The target is the UPF0102 protein Hhal_2103, from Gammaproteobacteria: MMAPQTTRNDPRQRGQEAEERARAYLEGQGLQTLARNFRTRRGEIDLIMADGGVTVFVEVRRRSHPGYGGATASVDRRKRQRLSRAASAWLARHPGWARFDVVATDGHEVHWVRDAFREES

The starting binder is a nanobody (VHH): DVQLVESGGGLVQAGGSLRLSCAASGFTLSDSRVYWGRQAPGKGREWVSGILWIDDVIAYAKSVKGRFTISRDNAKNTLYLQMNNLKPEDTALYYCARALGLFSPHSYWGQGTQVTVSS

Backbone model:
């Protein structure tokens, strides 16, 4: 009798749940969903939202611990470049004001960082 | 240390052309997200055209697409906006900007150059 091989948390399902929580939270803040999981050959955007006349590219991050604070600001350079490439593809067809935001969630709380990935002067 | 100096504005009749320049110092244009914006009297700022640093993607607002051309000269560290077939609605203070985020309204701004299009 073999014990079943158990996966407690399907990472894809957890990612989808975090994304939907972020999307619903942002819509509750007055943003409108434009697209989900926008993919290009060189990158992907989890959520694309409208905040009035500003296009908001959202990176959704999962957390298993409530102390998540500074890690949102430390999305690495390689990830930022992939996000920027996907955002560029969107903006070529939908030009205008735009920003990057990060949303982190542990399934209960939402931490929203507006205008993330600012370059240093 | 970052400085943006716009020039090339003026009074022009409808249908005419102008070329705006933006001389940048304190940073490298080819490594930066840069764009032109404008502000008409009594109106909010309008995004006009931008160059993303990755793959040099160029985008234009619908109101100017086909009439305006953004470009840059990396050797001179200068951004340009060629404006053709100007309309009275194009009357505005034009400014160039280095975006610290994406095309955020919280960018570093130049002083601007006035374009006035008479009918």
């Amino acid at each position: 009798m073999m014990a079943p091989q158990t996966t407690r948390n399907d990472p894809r399902q957890r990612g989808q749940e975090a994304e939907e929580r972020a999307r619903a939270y942002l819509e509750g803040q007055g943003l409108q969903t434009l697209a989900r999981n926008f993919r290009t050959r060189r990158g992907e955007i989890d959520l694309i939202m409208a905040d009035g006349g500003v296009t908001v590219f959202v990176e959704v991050r999962r957390r298993s611990h409530p102390g998540y604070g500074g890690a949102t600001a430390s999305v690495d350079r390689r990830k930022r470049q992939r996000l920027s490439r996907a955002a560029s593809a969107w903006l070529a067809r939908h030009p205008g004001w735009a920003r990057f935001d990060v949303v982190a969630t542990d399934g209960h709380e939402v931490h929203w960082v507006r205008d993330a990935f600012r370059e240093e002067s | 240390d970052v400085q943006l100096v716009e020039s090339g504005g003026g009074l022009v009749q409808a249908g005419g052309s102008l070329r705006l320049s933006c001389a940048a110092s304190g940073f490298t244009l080819s490594d930066s997200r840069v764009y032109w914006g404008r502000q008409a009297p009594g109106k909010g700022r309008e995004w006009v055209s931008g160059i993303l640093w990755i793959d040099d993607v160029i985008a234009y607002a619908k109101s100017v697409k086909g009439r305006f051309t953004i470009s840059r000269d990396n050797a001179k560290n200068t951004l340009y906006l060629q404006m053709n077939n100007l309309k009275p609605e194009d009357t505005a203070l034009y400014y160039c900007a280095r975006a610290l985020g994406l095309f955020s309204p919280h960018s570093y701004w130049g002083q601007g150059t006035q374009v006035t299009v008479s009918s």

The site spans a helical stretch of the target from Gln81 to Ala92, a loop and strand from Pro95 to Phe100, and nearby residues including Arg42, Phe57, Asp115 and Glu119. The nanobody sets CDR2 against the helix, CDR3 along the strand and framework tryptophans against target Trp97. Numbering is sequential along each chain and follows no antibody scheme. All structures and binding effects here are computed, and none is measured.

## Position 99

What does proline in place of Ala99 do to the binder's CDR3?

Prediction: The mutation is predicted to be deleterious, so the starting design remains the parent sequence. Neither residue makes a lasting target contact, but binder Leu102 loses its packing against target Phe57, Leu91 and Ala98, while binder Phe103 picks up Ala98. In this background, proline may shift the loop by restricting its backbone.

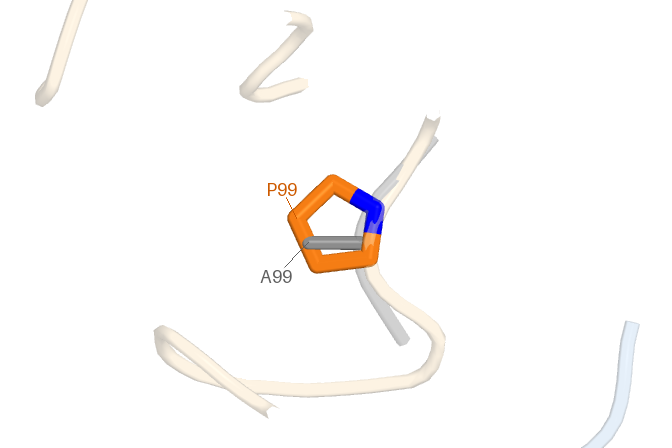
Proline (orange) in place of binder Ala99 (gray), with no target residue (blue in other close-ups) near enough to draw. Each close-up shows one of several predicted models, with close polar atoms joined by dashes; the discussion ignores those that don't recur across predictions.

## Positions 52 and 105

How does the binder fare with asparagine in place of Leu52 and glutamine in place of Pro105?

Prediction: This variant brings a large predicted loss. In the parent sequence, Leu52 of CDR2 rests on target Ser88, and Pro105 of CDR3 grazes target Trp97. The variant cannot be placed reliably, so its contacts are unknown. Both mutations make a nonpolar side chain polar, and either could be responsible.

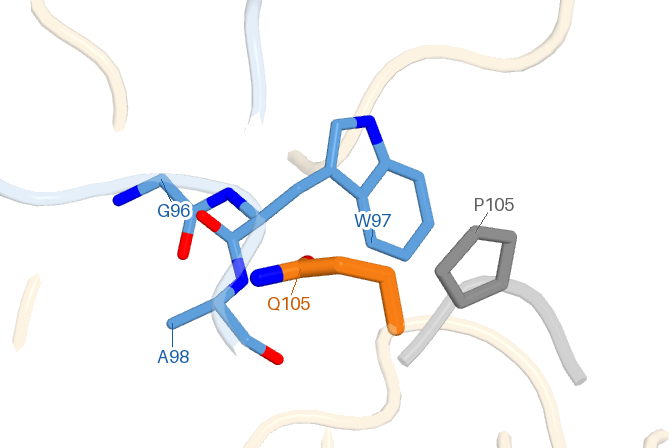
Glutamine in place of binder Pro105, overlaid on the parent's pose beside target Gly96, Trp97 and Ala98.

## Positions 55 and 57

What follows from proline in place of Asp55 and alanine in place of Val57, both in CDR2?

Prediction: The pair is expected to reduce affinity sharply. The parent's Asp55 forms a salt bridge with target Arg42, and its Val57 lies against target Ser88. No dependable pose emerges for the variant. The missing charge, stiffer backbone and smaller side chain are all plausible causes.

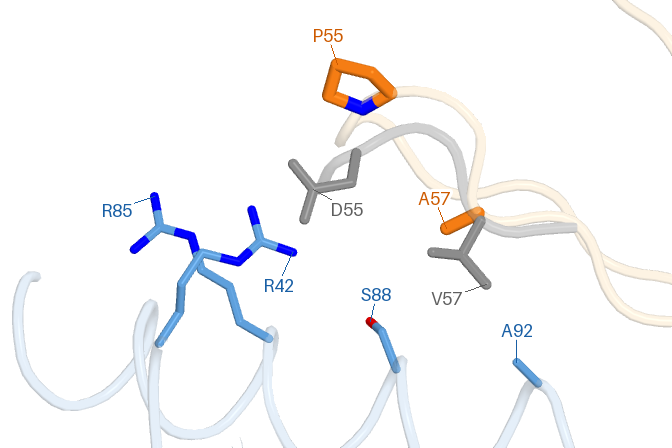
Proline in place of binder Asp55 and alanine in place of Val57, overlaid on the parent's pose near target Arg42, Arg85, Ser88 and Ala92.

## Positions 33 and 106

What if the binder has tyrosine in place of Arg33 and isoleucine in place of His106?

Prediction: These mutations are predicted to impair binding severely. Arg33 in CDR1 originally pairs with target Glu119, while His106 in CDR3 brushes target Asp115 and Arg118. The variant's position is too uncertain to show what replaces these contacts or which mutation matters more.

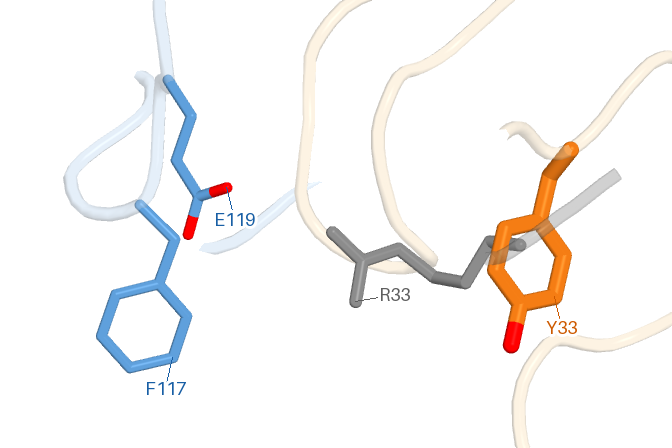
Tyrosine in place of binder Arg33, with target Phe117 and Glu119.

## Positions 102 and 107

How does CDR3 respond to phenylalanine in place of Leu102 and alanine in place of Ser107?

Prediction: The result is a predicted loss. Binder Leu102 nestles among target Phe57, Leu91, Ala98, Arg99 and Phe100. Phenylalanine keeps most of these neighbours but trades Leu91 for Ser84 and Ala87, and the backbone hydrogen bond from binder Leu100 to target Glu119 disappears. The larger ring may displace the loop, although position 107, which holds no stable contact either way, could also contribute.

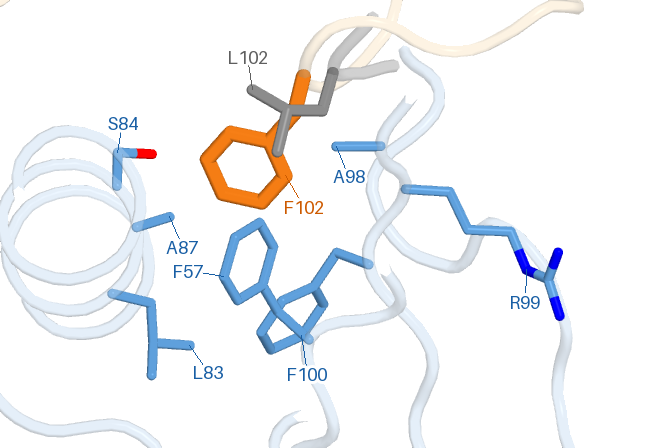
Phenylalanine in place of binder Leu102, among target residues including Phe57, Ser84, Ala87 and Phe100.

## Position 103

What is the effect of leucine in place of Phe103 in CDR3?

Prediction: Leucine is expected to reduce affinity. Phenylalanine packs against target Leu91 and Trp97, whereas leucine meets Trp97 and Ala98. The backbone hydrogen bond to target Ala98 survives, which suggests that the cost lies in the side chain, perhaps in giving up the ring's reach and broad face.

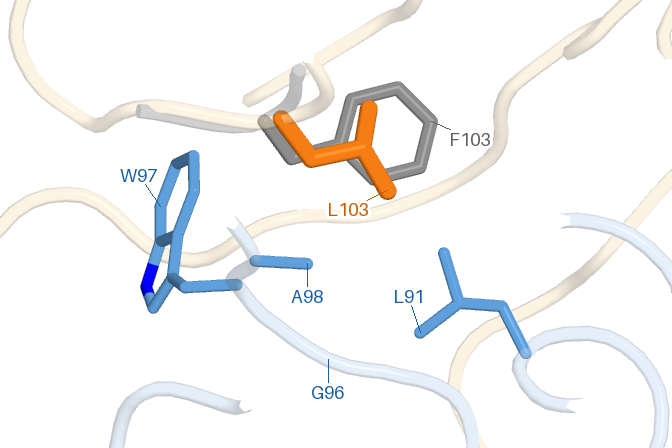
Leucine in place of binder Phe103, with target Leu91, Gly96, Trp97 and Ala98.

## Position 33

What happens with asparagine in place of Arg33 in CDR1?

Prediction: The mutation is predicted to improve binding greatly, and this variant becomes the parent sequence. Arginine lies against target Glu119 and forms a salt bridge with it, while asparagine has no persistent contact. Elsewhere, binder Leu102 gains target Ala87 and binder Phe103 loses target Trp97. These contacts do not readily explain the gain. Possibly, accommodating a long, charged side chain here costs more than its salt bridge returns.

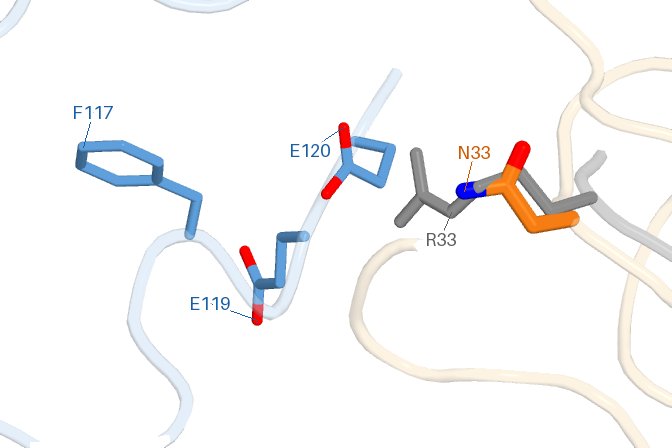
Asparagine in place of binder Arg33, with target Phe117, Glu119 and Glu120.

## Positions 53 and 55

Where do tyrosine in place of Trp53 and methionine in place of Asp55 leave the binder?

Prediction: This CDR2 pair is predicted to be neutral and is not kept. Tryptophan leans on target Gln81, while tyrosine only skims target Glu119. Methionine exchanges the salt bridge to target Arg42 for packing against Arg42 and Arg85, and binder Val57 reaches target Ala92. The new packing may offset what is given up.

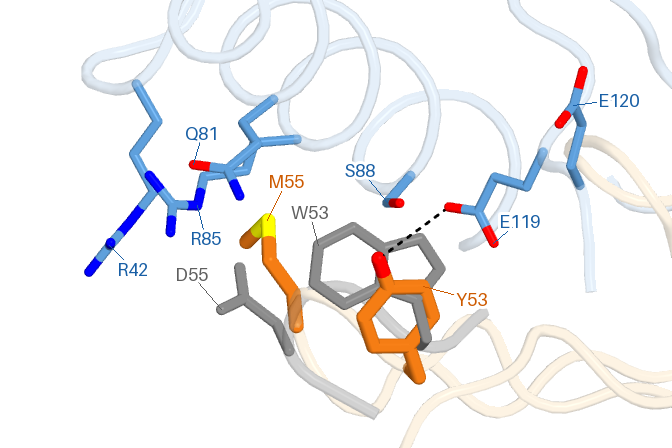
Tyrosine in place of binder Trp53 and methionine in place of Asp55, with target residues including Arg42, Gln81, Arg85 and Glu119.

## Position 31

How does asparagine in place of Asp31, in CDR1, compare?

Prediction: Affinity is expected to stay about the same, and the parent sequence stands. Neither side chain engages the target consistently, although binder Val57 again gains target Ala92. The negative charge at position 31 seems to matter little.

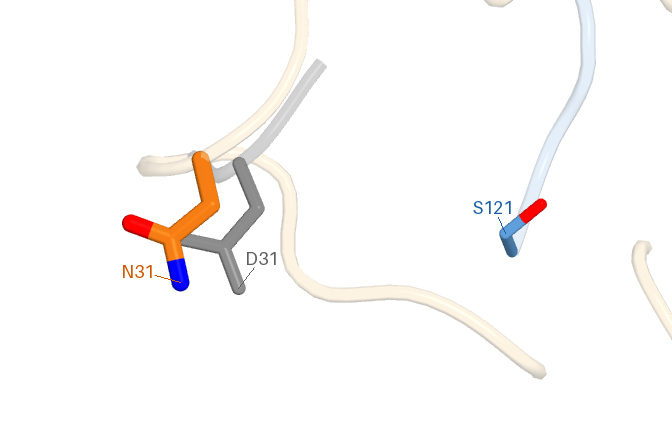
Asparagine in place of binder Asp31, with target Ser121.

## Positions 54 and 103

What comes of glutamine in place of Ile54 in CDR2 and threonine in place of Phe103 in CDR3?

Prediction: Together they are predicted to be strongly deleterious. Isoleucine covers target Gln81, Ser84 and Arg85, and the phenylalanine backbone hydrogen-bonds to target Ala98. Neither replacement maintains a contact, and binder Leu102 loses target Ala87. The hold on both helix and strand appears to loosen, but each mutation's share is unknown.

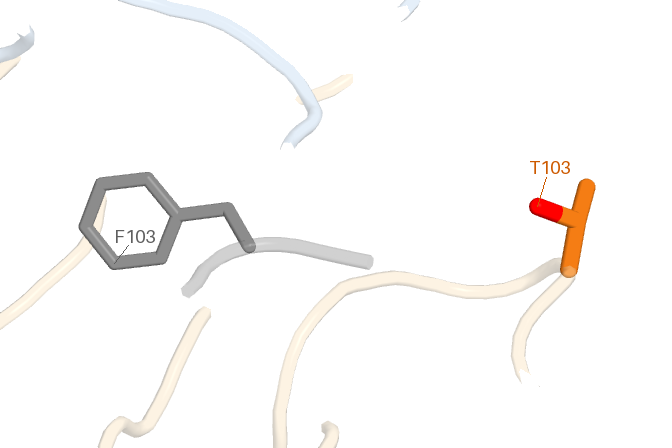
Threonine in place of binder Phe103, with the parent overlaid on the variant's pose and no target residue near enough to draw.

## Positions 56 and 99

What about asparagine in place of Asp56 in CDR2, together with proline in place of Ala99 in CDR3?

Prediction: The combination is predicted to be beneficial, and both mutations enter the parent sequence. Neither position has a stable target contact before or after, but binder Asp55 now packs against target Arg85, and binder Val57 against target Ala92, so the effect looks indirect. Proline alone gives a predicted loss in the starting design. The difference could come from Asn56, from the Asn33 background, or from the mutations acting together.

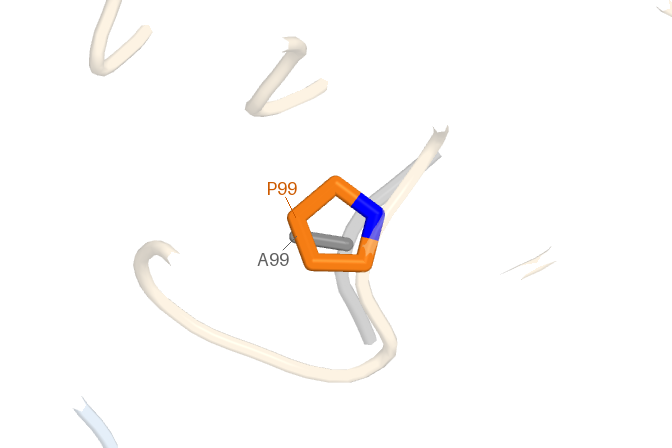
Proline in place of binder Ala99, with no target residue close enough to show.

## Position 100

What does lysine in place of Leu100 bring to CDR3?

Prediction: There is little predicted change, so leucine stays. Both residues make a backbone hydrogen bond to target Glu119. Lysine also bonds to the backbone of target Asp115 and lies along Asp115, Phe117 and Arg118. Binder Asp31, Asn33 and Trp53 gain contacts near the target's C-terminus, while binder Asp55 loses its packing on target Arg85. The cost of ordering and partly desolvating a lysine may cancel the additions.

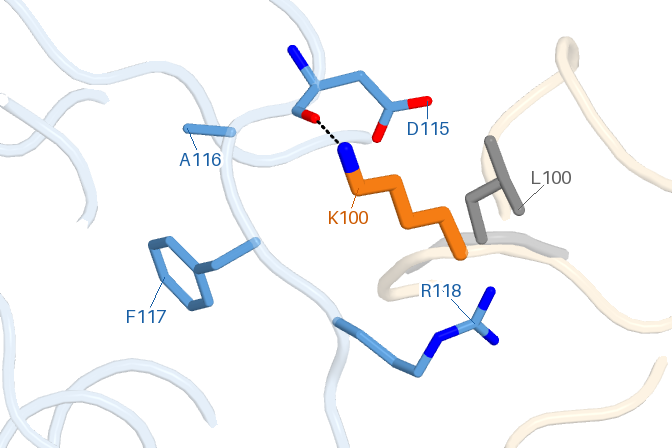
Lysine in place of binder Leu100, with target Asp115, Ala116, Phe117 and Arg118.

## Positions 55 and 105

How does the binder do with glutamate in place of both Asp55 and Pro105?

Prediction: The variant is predicted to be neutral and is not carried forward. Like aspartate, Glu55 forms salt bridges with target Arg42 and Arg85, and it also reaches Ser88. Glu105 keeps proline's contact with target Trp97 but loses target Val54. The main interactions persist, which may explain the even result.

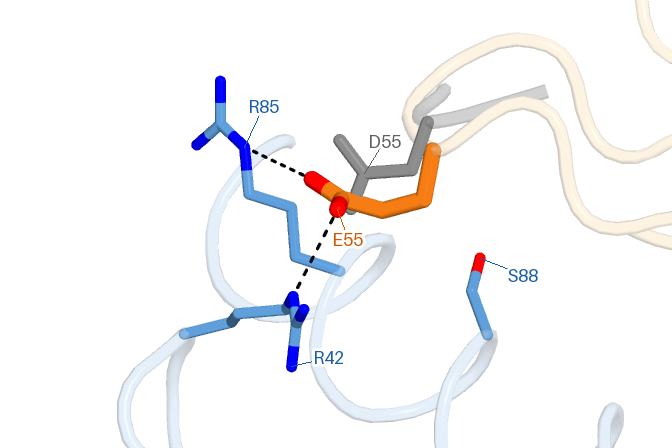
Glutamate in place of binder Asp55, with target Arg42, Arg85 and Ser88.

## Position 33 again

What happens with lysine in place of Asn33 in CDR1?

Prediction: Lysine is expected to reduce affinity greatly. Asparagine only grazes target Glu119, whereas lysine forms a salt bridge with it, and binder Phe103 regains target Leu91 and Trp97. However, binder Ser104 loses its hydrogen bond to target Asp115, and binder Asp55 and Leu102 lose packing on target Arg85 and Ala87, respectively. As with arginine, a long positive side chain here seems to compromise the fit elsewhere.

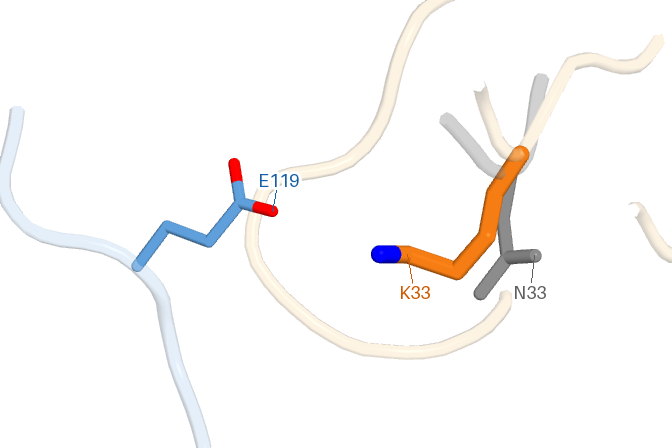
Lysine in place of binder Asn33, with target Glu119.

## Positions 35 and 103

What do glutamate in place of Tyr35 in CDR1 and leucine in place of Phe103 in CDR3 do together?

Prediction: A large predicted loss follows. The parent's Tyr35 sits against target Trp97, and its Phe103 backbone bonds to target Ala98. The variant has no trustworthy pose. Leucine alone is unfavorable in the starting design, and exchanging an aromatic ring for a charge beside tryptophan may add to the cost.

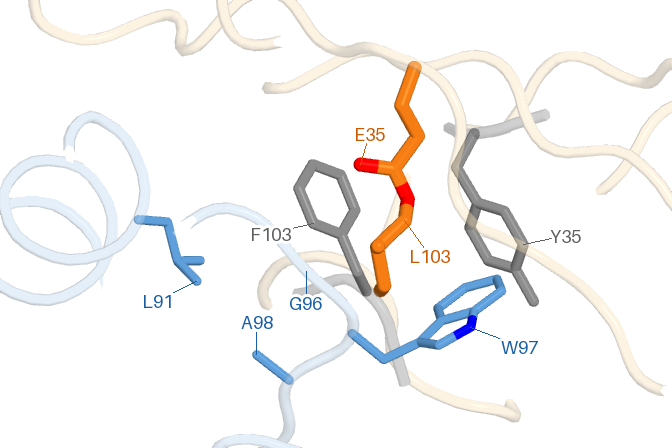
Glutamate in place of binder Tyr35 and leucine in place of Phe103, with target Leu91, Gly96, Trp97 and Ala98.

## Positions 55 and 105 again

How does the binder respond to glycine in place of Asp55 and phenylalanine in place of Pro105?

Prediction: This pair is predicted to impair binding severely. Glycine retains none of aspartate's contacts with target Arg42 and Arg85, and binder Leu102 loses target Ala87. Phenylalanine, like proline, meets target Val54 and Trp97. The contacts point toward position 55, but the bulkier ring cannot be ruled out.

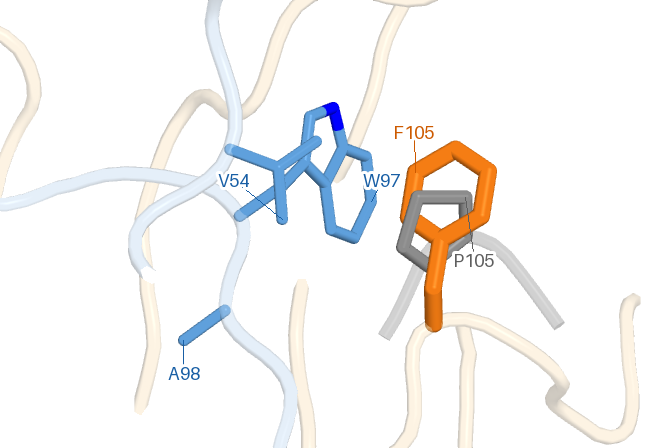
Phenylalanine in place of binder Pro105, with target Val54, Trp97 and Ala98.

## What the predictions favor

The best design overall is: DVQLVESGGGLVQAGGSLRLSCAASGFTLSDSNVYWGRQAPGKGREWVSGILWIDNVIAYAKSVKGRFTISRDNAKNTLYLQMNNLKPEDTALYYCARPLGLFSPHSYWGQGTQVTVSS

With asparagine in place of Arg33, asparagine in place of Asp56 and proline in place of Ala99, it shows a large predicted gain over the start, and its interface is modelled with confidence.

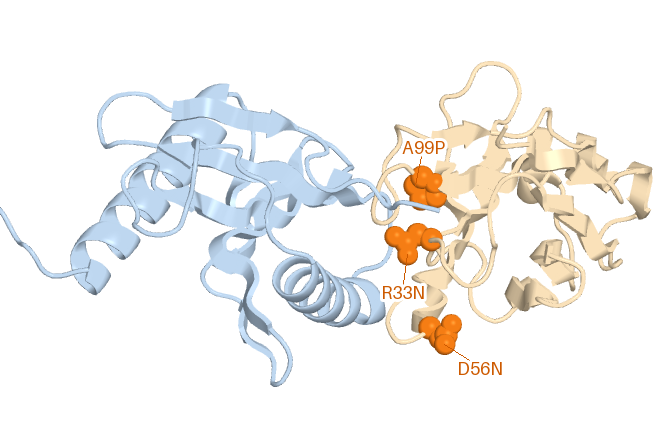
The final complex, with the target pale blue, the binder pale orange and the side chains that differ from the start as orange spheres.

The predictions favor a CDR3 that hydrogen-bonds to the target's backbone, through binder Leu100 to target Glu119 and binder Phe103 and Ser104 to target Ala98. They favor phenylalanine over leucine at binder position 103 and, less certainly, leucine at 102 beside target Phe57 and Phe100. Binder Tyr35, Trp47 and Pro105 supply rings to pack around target Trp97.

In CDR2, the preferred pattern is nonpolar Leu52, Ile54 and Val57 along the helix, with a side chain at 55 that reaches target Arg42 and Arg85. Aspartate does this, and glutamate or methionine appears tolerated. The evidence for these CDR2 preferences all comes from paired mutations.

The clearest preference is for compact, neutral asparagine at binder position 33. The predictions argue against arginine or lysine there, despite their salt bridge to target Glu119. More tentatively, they also disfavor glycine or proline at binder position 55, a negative charge at 35, and polar replacements at 52 and 54.